# Redesigning a nanobody against Spt5

Our target is transcription elongation factor Spt5 from the TACK group, or possibly one domain of it: MEQRSSLFFPVRVTSGKEINIVRLLMSRVSSTGAKVRSIIFVPKFKNYLFIEAEREYEVRKLIAGLSKLRLASSSPVPPQEIEDILSSETAGIEIEPGDIVKIIKGNFKGYRAVVIATPEGKSKMLTLKLLDIDRDWEVKMPVINVKLLERGKGGGEVA

Here is the starting nanobody, numbered straight along the chain rather than by an antibody scheme: DVQLVESGGGLVQPGGSLRLSCAASGFTSGIDSMGWFRQAPGKEREFIGGIFVAPGLRYYAVSVKGRFTISRDNSKNTLYLQMNSLRPEDTAVYYCAAYANVDDSSTTPTTYWGQGTLVTVSS

Co-folded model of the target and the binder:
């Protein structure tokens, strides 16, 4: 029944400009002749658009000459993964040790924290160290209680 | 100057588990995404799964979803592939890939490949 598959190509864009870029790209579909089926912005995944096409070069044709846009992966995202992303606030995003998060639920709502450990084994809880308080507190809470603010930097000592 | 080095391959029985590592070095401009591919004898290279580094967004091929898990250690700049419930058809050379821009003027990042690590699943 499925005679061909569309793929979703991630394109890196400037944060805060995603909606304007979607409009620009929609107008360019006609002028470039790019065979693009959809352009998706997922608000929780800032800096990225997902462009649906059969082949990568259709996406390259669409974004050619736009110096702030670039393909973000040589491996396009399968349709099922896009469905999972659209149907869940947390699907596909993984919080990792070293990340800075904002607590969005519970008694510590509004606080920032650094992730010390992620769930292992039977535990479904992050271990967090609270920031912006004078005490050295570690707390545990589910991943759904936090939102990524900053990705941790590798090595820590690199500029 | 850039390098990707896979490790952790080996022989394992069906139903077993392995964890592959990919150490990335030399990427001064940063990496947009990383991924795992595999190639069985006589077959084309097959995408397994990937991660967009900044948001930590992971995605998987249908053939391995639910059995394989990708993670990344930002402090070591290392990508992992945890393979569970291994089957004989998972036998392949597994390659790490990184999608990075080595030139600020390019809109098409370059794909970098490791040399691969062999995984054999047999009784």
């Amino acid at each position: 029944m499925e005679q061909r598959s569309s793929l979703f190509f991630p394109v890196r864009v400037t944060s805060g400009k995603e909606i304007n870029i979607v409009r620009l790209l929609m107008s360019r579909v006609s002028s470039t002749g790019a065979k693009v089926r959809s352009i998706i912005f997922v608000p929780k995944f800032k800096n990225y658009l997902f462009i649906e096409a059969e082949r990568e070069y259709e996406v390259r044709k669409l974004i050619a000459g736009l110096s702030k846009l670039r393909l973000a992966s040589s491996s396009p995202v399968p349709p099922q993964e896009i469905e999972d992303i659209l149907s869940s606030e947390t699907a596909g995003i993984e919080i990792e040790p070293g990340d800075i998060v904002k607590i969005i639920k519970g008694n510590f709502k509004g606080y920032r924290a650094v992730v010390i450990a992620t769930p292992e084994g039977k535990s479904k809880m992050l271990t967090l160290k609270l920031l912006d308080i004078d005490r050295d507190w570690e707390v545990k809470m589910p991943v759904i209680n936090v939102k990524l603010l900053e990705r941790g930097k590798g090595g820590g000592e690199v500029a | 100057d850039v390098q990707l080095v896979e490790s952790g391959g080996g022989l394992v029985q069906p139903g077993g588990s392995l964890r592959l590592s990919c150490a990335a070095s030399g990427f001064t401009s940063g990496i947009d995404s990383m991924g795992w591919f595999r190639q069985a004898p006589g077959k084309e290279r097959e995408f397994i799964g990937g991660i967009f580094v900044a948001p930590g967004l992971r995605y998987y091929a249908v053939s391995v979803k639910g059995r394989f898990t990708i993670s990344r250690d930002n402090s070591k700049n290392t990508l992992y592939l945890q393979m569970n419930s291994l089957r004989p058809e998972d036998t392949a050379v597994y390659y790490c890939a990184a999608y990075a821009n080595v030139d600020d003027s390019s809109t098409t990042p370059t794909t970098y490949w490791g040399q691969g690590t062999l995984v054999t699943v047999s009784s």

Every structure and binding effect we discuss is a computed prediction, with no laboratory measurement behind it.

## Step 1: Ala54Tyr and Tyr59Phe

Each step builds on the best design so far, which we call the template. We begin with two changes in the binder's CDR2. Ala54 hydrogen-bonds through its backbone to target Arg151. Tyr59 hydrogen-bonds to target Ser73 and the backbone of Ser75, and rests against Ser75, Val77, Pro78 and Glu81.

In the prediction, Ala54Tyr with Tyr59Phe appears to impair binding, so we keep the starting design. No reliable bound structure emerges. Phenylalanine lacks tyrosine's hydrogen-bonding hydroxyl, while position 54 gains a large ring, and either could be responsible.

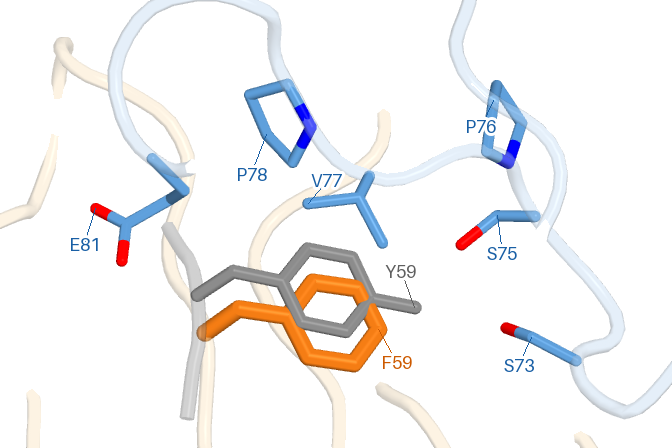
Tyr59Phe near target Ser73, Ser75, Val77 and Glu81, with the old side chain gray, the new one orange and target residues blue. The close-ups each come from a single predicted structure, whose polar contacts are dashed; the discussion ignores those that don't recur across predictions.

## Step 2: Asn101Pro and Asp104Pro

Now we put two prolines into the binder's CDR3. Asn101 only grazes target Arg70, and Asp104 has no consistent partner on Spt5.

If these changes are made, predicted binding is likely to be poorer, and we leave them behind. The variant cannot be placed with confidence, and the old contacts explain little. Proline restricts the backbone and removes its amide hydrogen, so the pair may distort the loop.

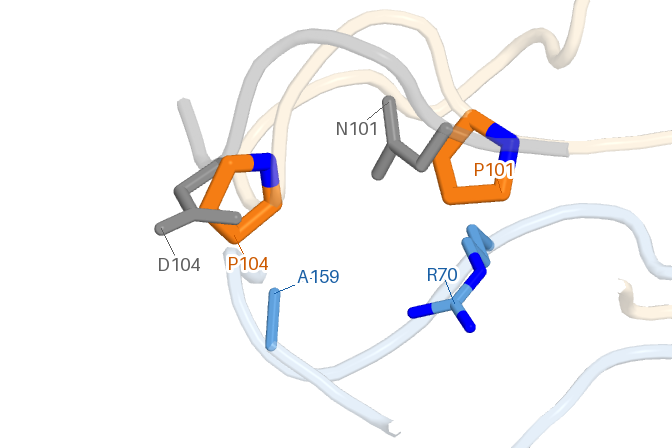
Asn101Pro and Asp104Pro, with target Arg70 and Ala159.

## Step 3: Ile51Val and Arg58Ser

Back in CDR2, we shorten two side chains. Binder Ile51 just brushes target Glu96. Binder Arg58 lies against target Glu94, forms a salt bridge with it, and shares a backbone hydrogen bond with Gly92.

Against the template, Ile51Val with Arg58Ser is predicted to leave binding about the same, so the template stays. Val51 has no lasting contact, and Ser58 only skims target Glu81. The nanobody shifts: its Pro55 meets target Phe45 but loses the bond to Arg151, its Leu57 leaves target Gly92, and its Asn74 loses a hydrogen bond to target Glu96. The contacts around target Gly92 to Glu96 therefore seem dispensable, or at least replaceable.

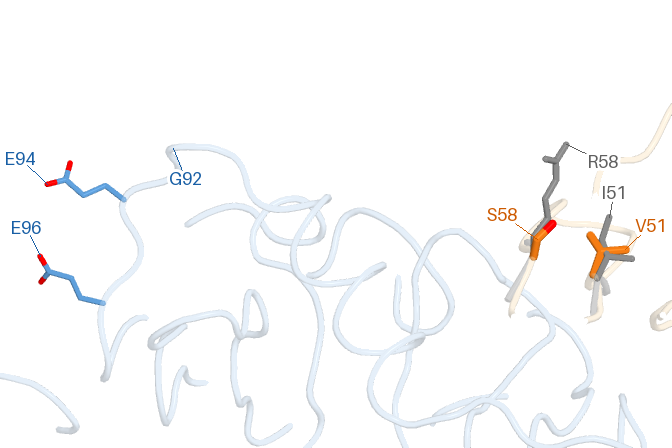
Arg58Ser and Ile51Val, with target Gly92, Glu94 and Glu96.

## Step 4: Phe52Tyr

Consider binder Phe52, whose ring sits against target Pro10, Tyr48, Ser73 and Val77. Tyrosine adds just a hydroxyl at its tip.

As modelled, Phe52Tyr appears to impair binding, and we do not keep it. There is no dependable structure to inspect, but the surroundings are largely nonpolar. A hydroxyl here may lack room, or give up water without finding a new partner.

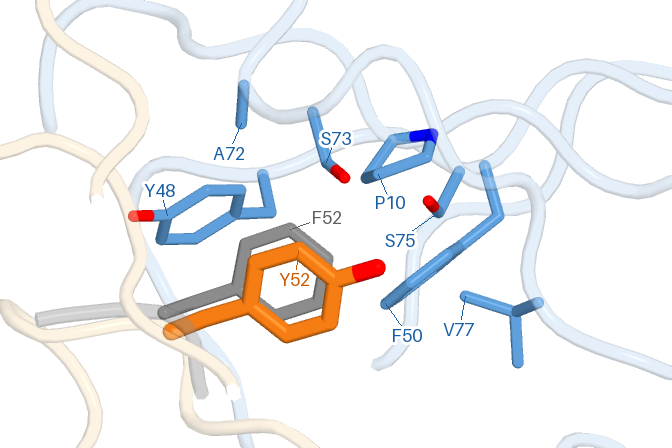
Phe52Tyr among target Pro10, Tyr48, Phe50, Ser73 and Val77.

## Step 5: Phe52Trp

What about tryptophan in the same place? It offers a broader aromatic face to Phe52's target neighbours, Pro10, Tyr48, Ser73 and Val77.

If we make Phe52Trp, binding is expected to be poorer, so phenylalanine stays. The new contacts are uncertain. One reading is that the double ring does not fit a space that suits a single one.

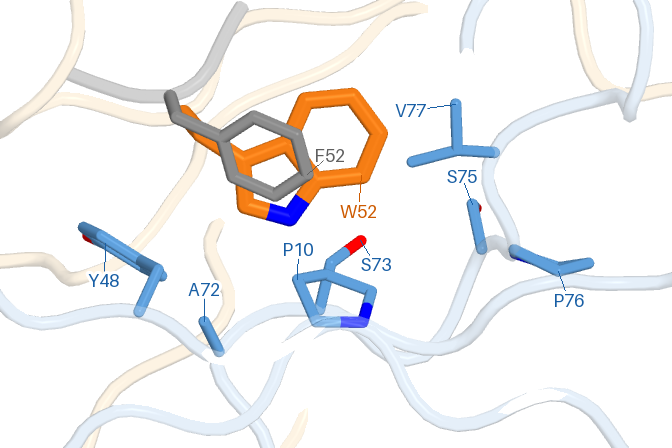
Phe52Trp among target Pro10, Tyr48, Ser73 and Val77.

## Step 6: Tyr59Phe and Thr107Pro

Here Tyr59Phe returns with a different companion. Recall that binder Tyr59 hydrogen-bonds to target Ser73 and Ser75. Thr107, in CDR3, makes only glancing contact with target Leu66, Leu69, Arg70 and Leu71.

Compared with the template, the pair is predicted to make a poorer binder, and we set it aside. Its placement on Spt5 is unresolved. Both variants carrying Tyr59Phe have now fallen short, which suggests that the hydroxyl matters. But neither isolates it, and this proline could itself disturb CDR3.

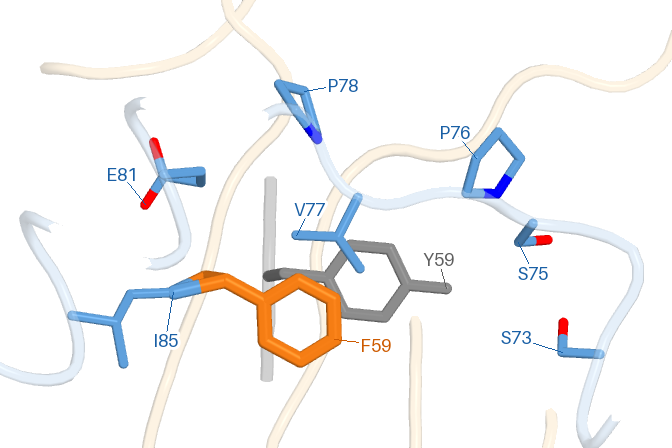
Tyr59Phe with target Ser73, Ser75, Val77, Pro78, Glu81 and Ile85.

## Step 7: Pro55Ile

Binder Pro55 leans on target Tyr48, and its backbone hydrogen-bonds to Arg151. We exchange its ring for the branched, nonpolar side chain of isoleucine.

Pro55Ile appears to have essentially no effect on predicted binding, so we stay with the template. Ile55 keeps the old contacts and reaches target Phe45, while binder Asp32 settles against target Arg70. The position seems to tolerate a branched side chain, though the added contact brings no clear benefit.

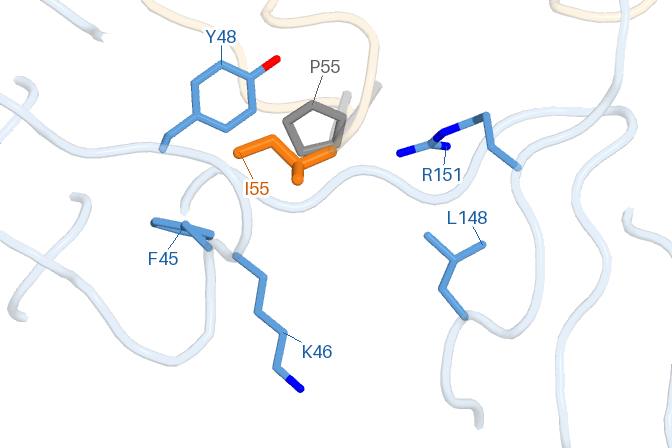
Pro55Ile beside target Phe45, Lys46, Tyr48 and Arg151.

## Step 8: Phe52Trp and Tyr99Glu

Next we change two of the binder's aromatic residues together. Phe52 touches target Pro10, Tyr48, Ser73 and Val77, while Tyr99, in CDR3, lies along target Leu71, Ala72, Ser73 and Ser74.

With Phe52Trp and Tyr99Glu, computed binding is likely to be weaker, and neither is carried forward. We get no trustworthy view of the complex. Tryptophan was already unfavorable alone, so we cannot tell what glutamate adds, although a charge looks like a poor match for that uncharged stretch.

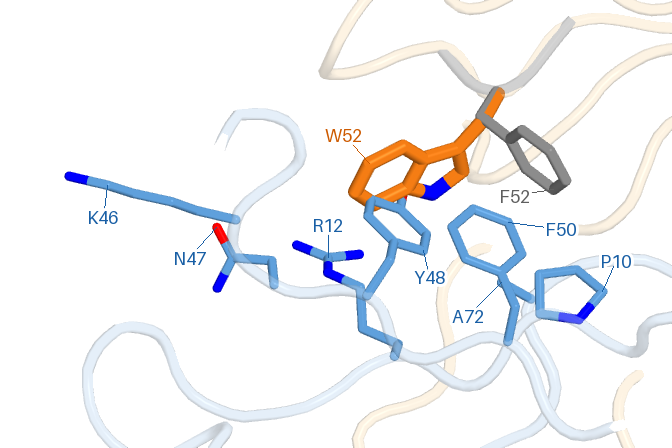
Phe52Trp, overlaid on the template's pose, with target Pro10, Arg12, Tyr48 and Phe50.

## Step 9: Phe52His

Histidine at binder position 52 presents a smaller, polar ring where phenylalanine meets target Pro10, Tyr48, Ser73 and Val77.

Against the template, Phe52His is predicted to leave us a poorer binder, so we pass on it. Again, no convincing pose emerges. Taken with tyrosine and tryptophan, this suggests that being aromatic is not enough: each replacement alters the size and introduces a polar group.

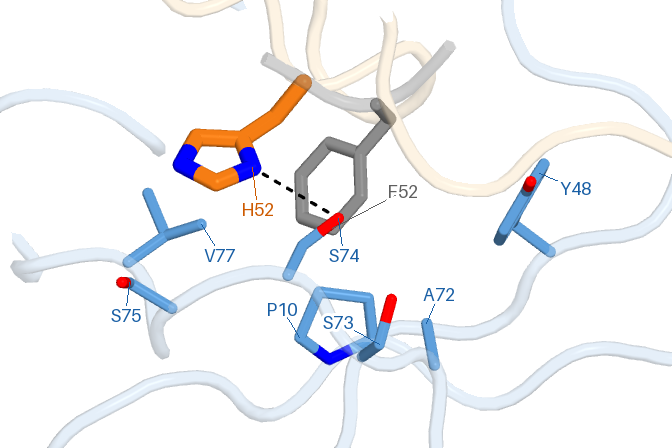
Phe52His among target Pro10, Tyr48, Ser73 and Val77.

## Step 10: Tyr99Leu

Now we change binder Tyr99 alone. Its ring covers the target from Leu71 to Ser74, and leucine offers a shorter, nonpolar alternative.

Tyr99Leu appears to weaken modelled binding, and tyrosine remains. We cannot say where leucine would sit. Since neither variant lacking Tyr99 matches the template, the reach or flat face of tyrosine may be what this stretch needs.

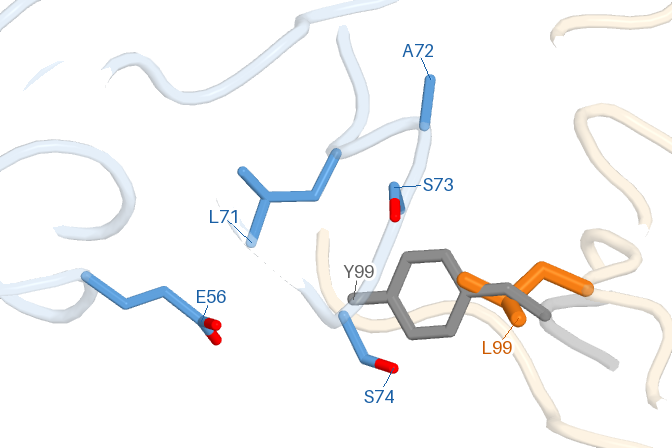
Tyr99Leu with target Glu56 and Leu71 through Ser74.

## Step 11: Pro55Val and Arg58Pro

This step removes one proline from CDR2 and introduces another. Binder Pro55 touches target Tyr48 and bonds through its backbone to Arg151. Binder Arg58 holds the salt bridge to target Glu94 and the backbone bond to Gly92.

If both changes are made, binding is expected to be far better, and this becomes our new template. The nanobody repositions. Val55 nestles against target Phe45, Lys46 and Tyr48, giving up Arg151, while Pro58 merely grazes target Glu81. The backbones of binder Asp32 and Val53 gain hydrogen bonds to target Tyr48. Binder Phe52 trades target Ser73 and Val77 for Phe45, and binder Leu57 leaves target Ile85.

Moving the proline plausibly reshapes CDR2 to fit around target Phe45 and Tyr48. We cannot credit either change alone. Notice that Pro55Ile also reached Phe45, and the Arg58Ser variant also released Glu94, both without a predicted gain.

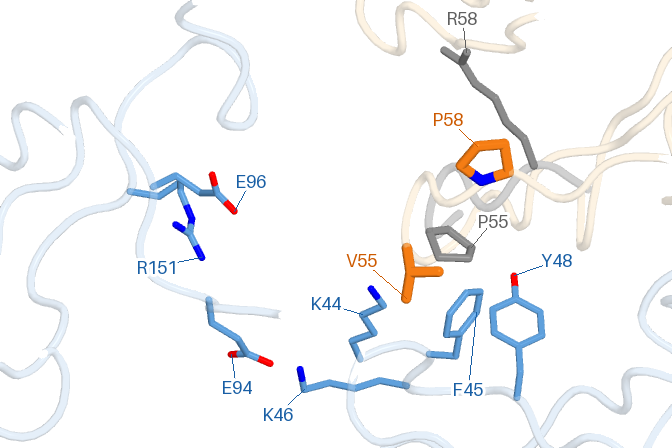
Pro55Val and Arg58Pro, with target Phe45, Lys46, Tyr48, Glu94 and Arg151.

## Step 12: Asp32Trp

With Val55 and Pro58 in place, we turn to CDR1. Binder Asp32 forms salt bridges with target Arg12 and Arg70, sits against Arg12 and Ala72, and bonds through its backbone to Tyr48.

In the prediction, Asp32Trp appears to impair binding severely, so we keep aspartate. The variant has no reliable pose. A small acid complements those arginines, whereas tryptophan cannot form the salt bridges and probably crowds the site.

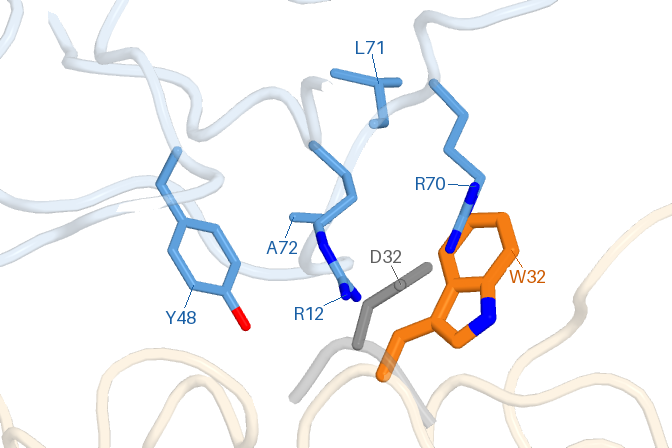
Asp32Trp, overlaid on the template's pose, with target Arg12, Tyr48, Arg70 and Ala72.

## Step 13: Ser33His and Asn101Glu

Next door, binder Ser33 hydrogen-bonds to the backbone of target Ala72. We make it histidine, and also replace binder Asn101, lightly touching target Arg70, with glutamate.

If we make this pair, predicted binding is likely to be much poorer, and the template holds. Glutamate might seem a natural partner for Arg70, but the structure is too uncertain to tell. Histidine may be too bulky for serine's close approach to the target backbone, though we cannot separate the two effects.

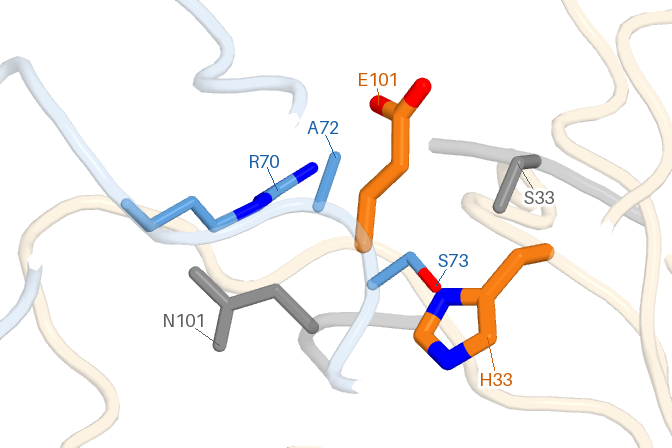
Ser33His and Asn101Glu, with target Arg70, Ala72 and Ser73.

## Step 14: Phe52Gly and Ala54Glu

In the current template, binder Phe52 touches target Pro10, Phe45, Tyr48 and Phe50. Binder Ala54 fits against target Asn47 and Tyr48, with a backbone hydrogen bond to the latter.

Against that template, Phe52Gly with Ala54Glu is predicted to give a far poorer binder, and we drop both. No clear binding arrangement remains. Glycine probably leaves a gap in the nonpolar cluster, consistent with the earlier preference for phenylalanine. The bulk and charge of Glu54 may contribute too.

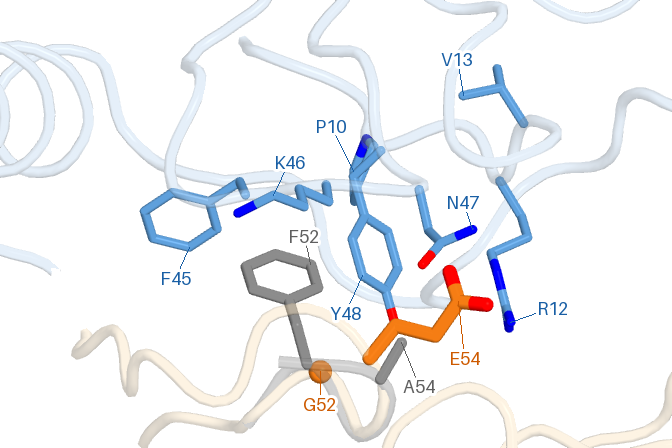
Phe52Gly and Ala54Glu, overlaid on the template's pose, with target Pro10, Phe45, Asn47 and Tyr48.

## Step 15: Thr111Val

Binder Thr111, in CDR3, only just reaches target Ser74. Valine keeps its branched shape but replaces the hydroxyl with a methyl group.

Relative to the template, Thr111Val is predicted to make a better binder, and we adopt it. Val111 itself has no persistent target contact. Elsewhere, binder Tyr99 gains a hydrogen bond to target Ser74, and binder Thr107 meets target Ile63 and bonds backbone to backbone with Leu71. In exchange, binder Tyr59 loses its bond to target Ser73, Tyr99 leaves target Leu71, and binder Pro109 leaves target Arg70. The benefit therefore seems indirect, perhaps through the way CDR3 settles.

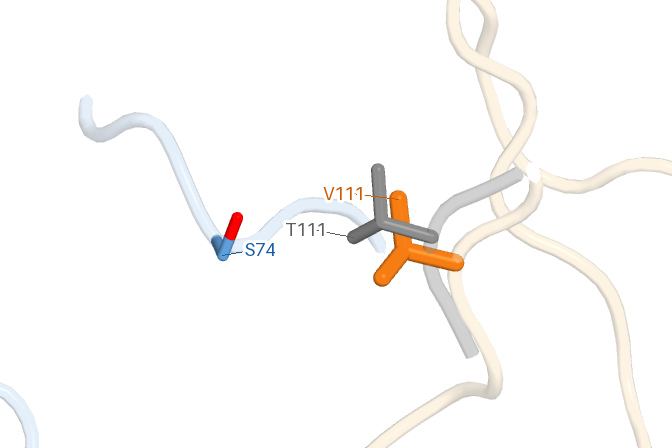
Thr111Val beside target Ser74.

## Pro55Val, Arg58Pro and Thr111Val together

Our best design overall carries these three changes: DVQLVESGGGLVQPGGSLRLSCAASGFTSGIDSMGWFRQAPGKEREFIGGIFVAVGLPYYAVSVKGRFTISRDNSKNTLYLQMNSLRPEDTAVYYCAAYANVDDSSTTPTVYWGQGTLVTVSS

It is predicted to bind far better than the starting nanobody, with moderate confidence in the modelled interface.

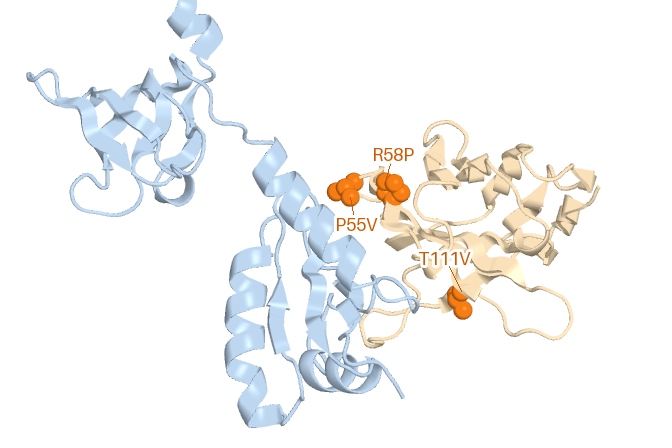
The whole final complex, with Spt5 pale blue, the nanobody pale orange, and the side chains of Pro55Val, Arg58Pro and Thr111Val as orange spheres.

So what does Spt5 want from a binder? The predictions favor a nonpolar CDR2 surface against target Pro10, Phe45, Tyr48 and Phe50. In our binder, that means phenylalanine at 52, alongside a small Ala54, Leu57, and Val55 paired with Pro58, with backbone hydrogen bonds to target Tyr48.

Around that patch, the favored design uses a small acid at 32 for target Arg12 and Arg70, a small hydrogen-bonding side chain at 33 for target Ala72, and tyrosines at 59 and 99 along target Ser73 to Val77. Valine is favored at 111, apparently as support for CDR3, whose Thr107 and Pro109 meet target Leu71. Framework Lys65 pairs with target Glu81 and Asp84, though no step tests it.

The predictions argue against replacing binder Phe52, even with another ring, against tryptophan at 32, and against leucine at 99. More tentatively, because these changes come only in pairs, they discourage enlarging 33 or 54, removing the hydroxyl of Tyr59, and adding prolines to CDR3.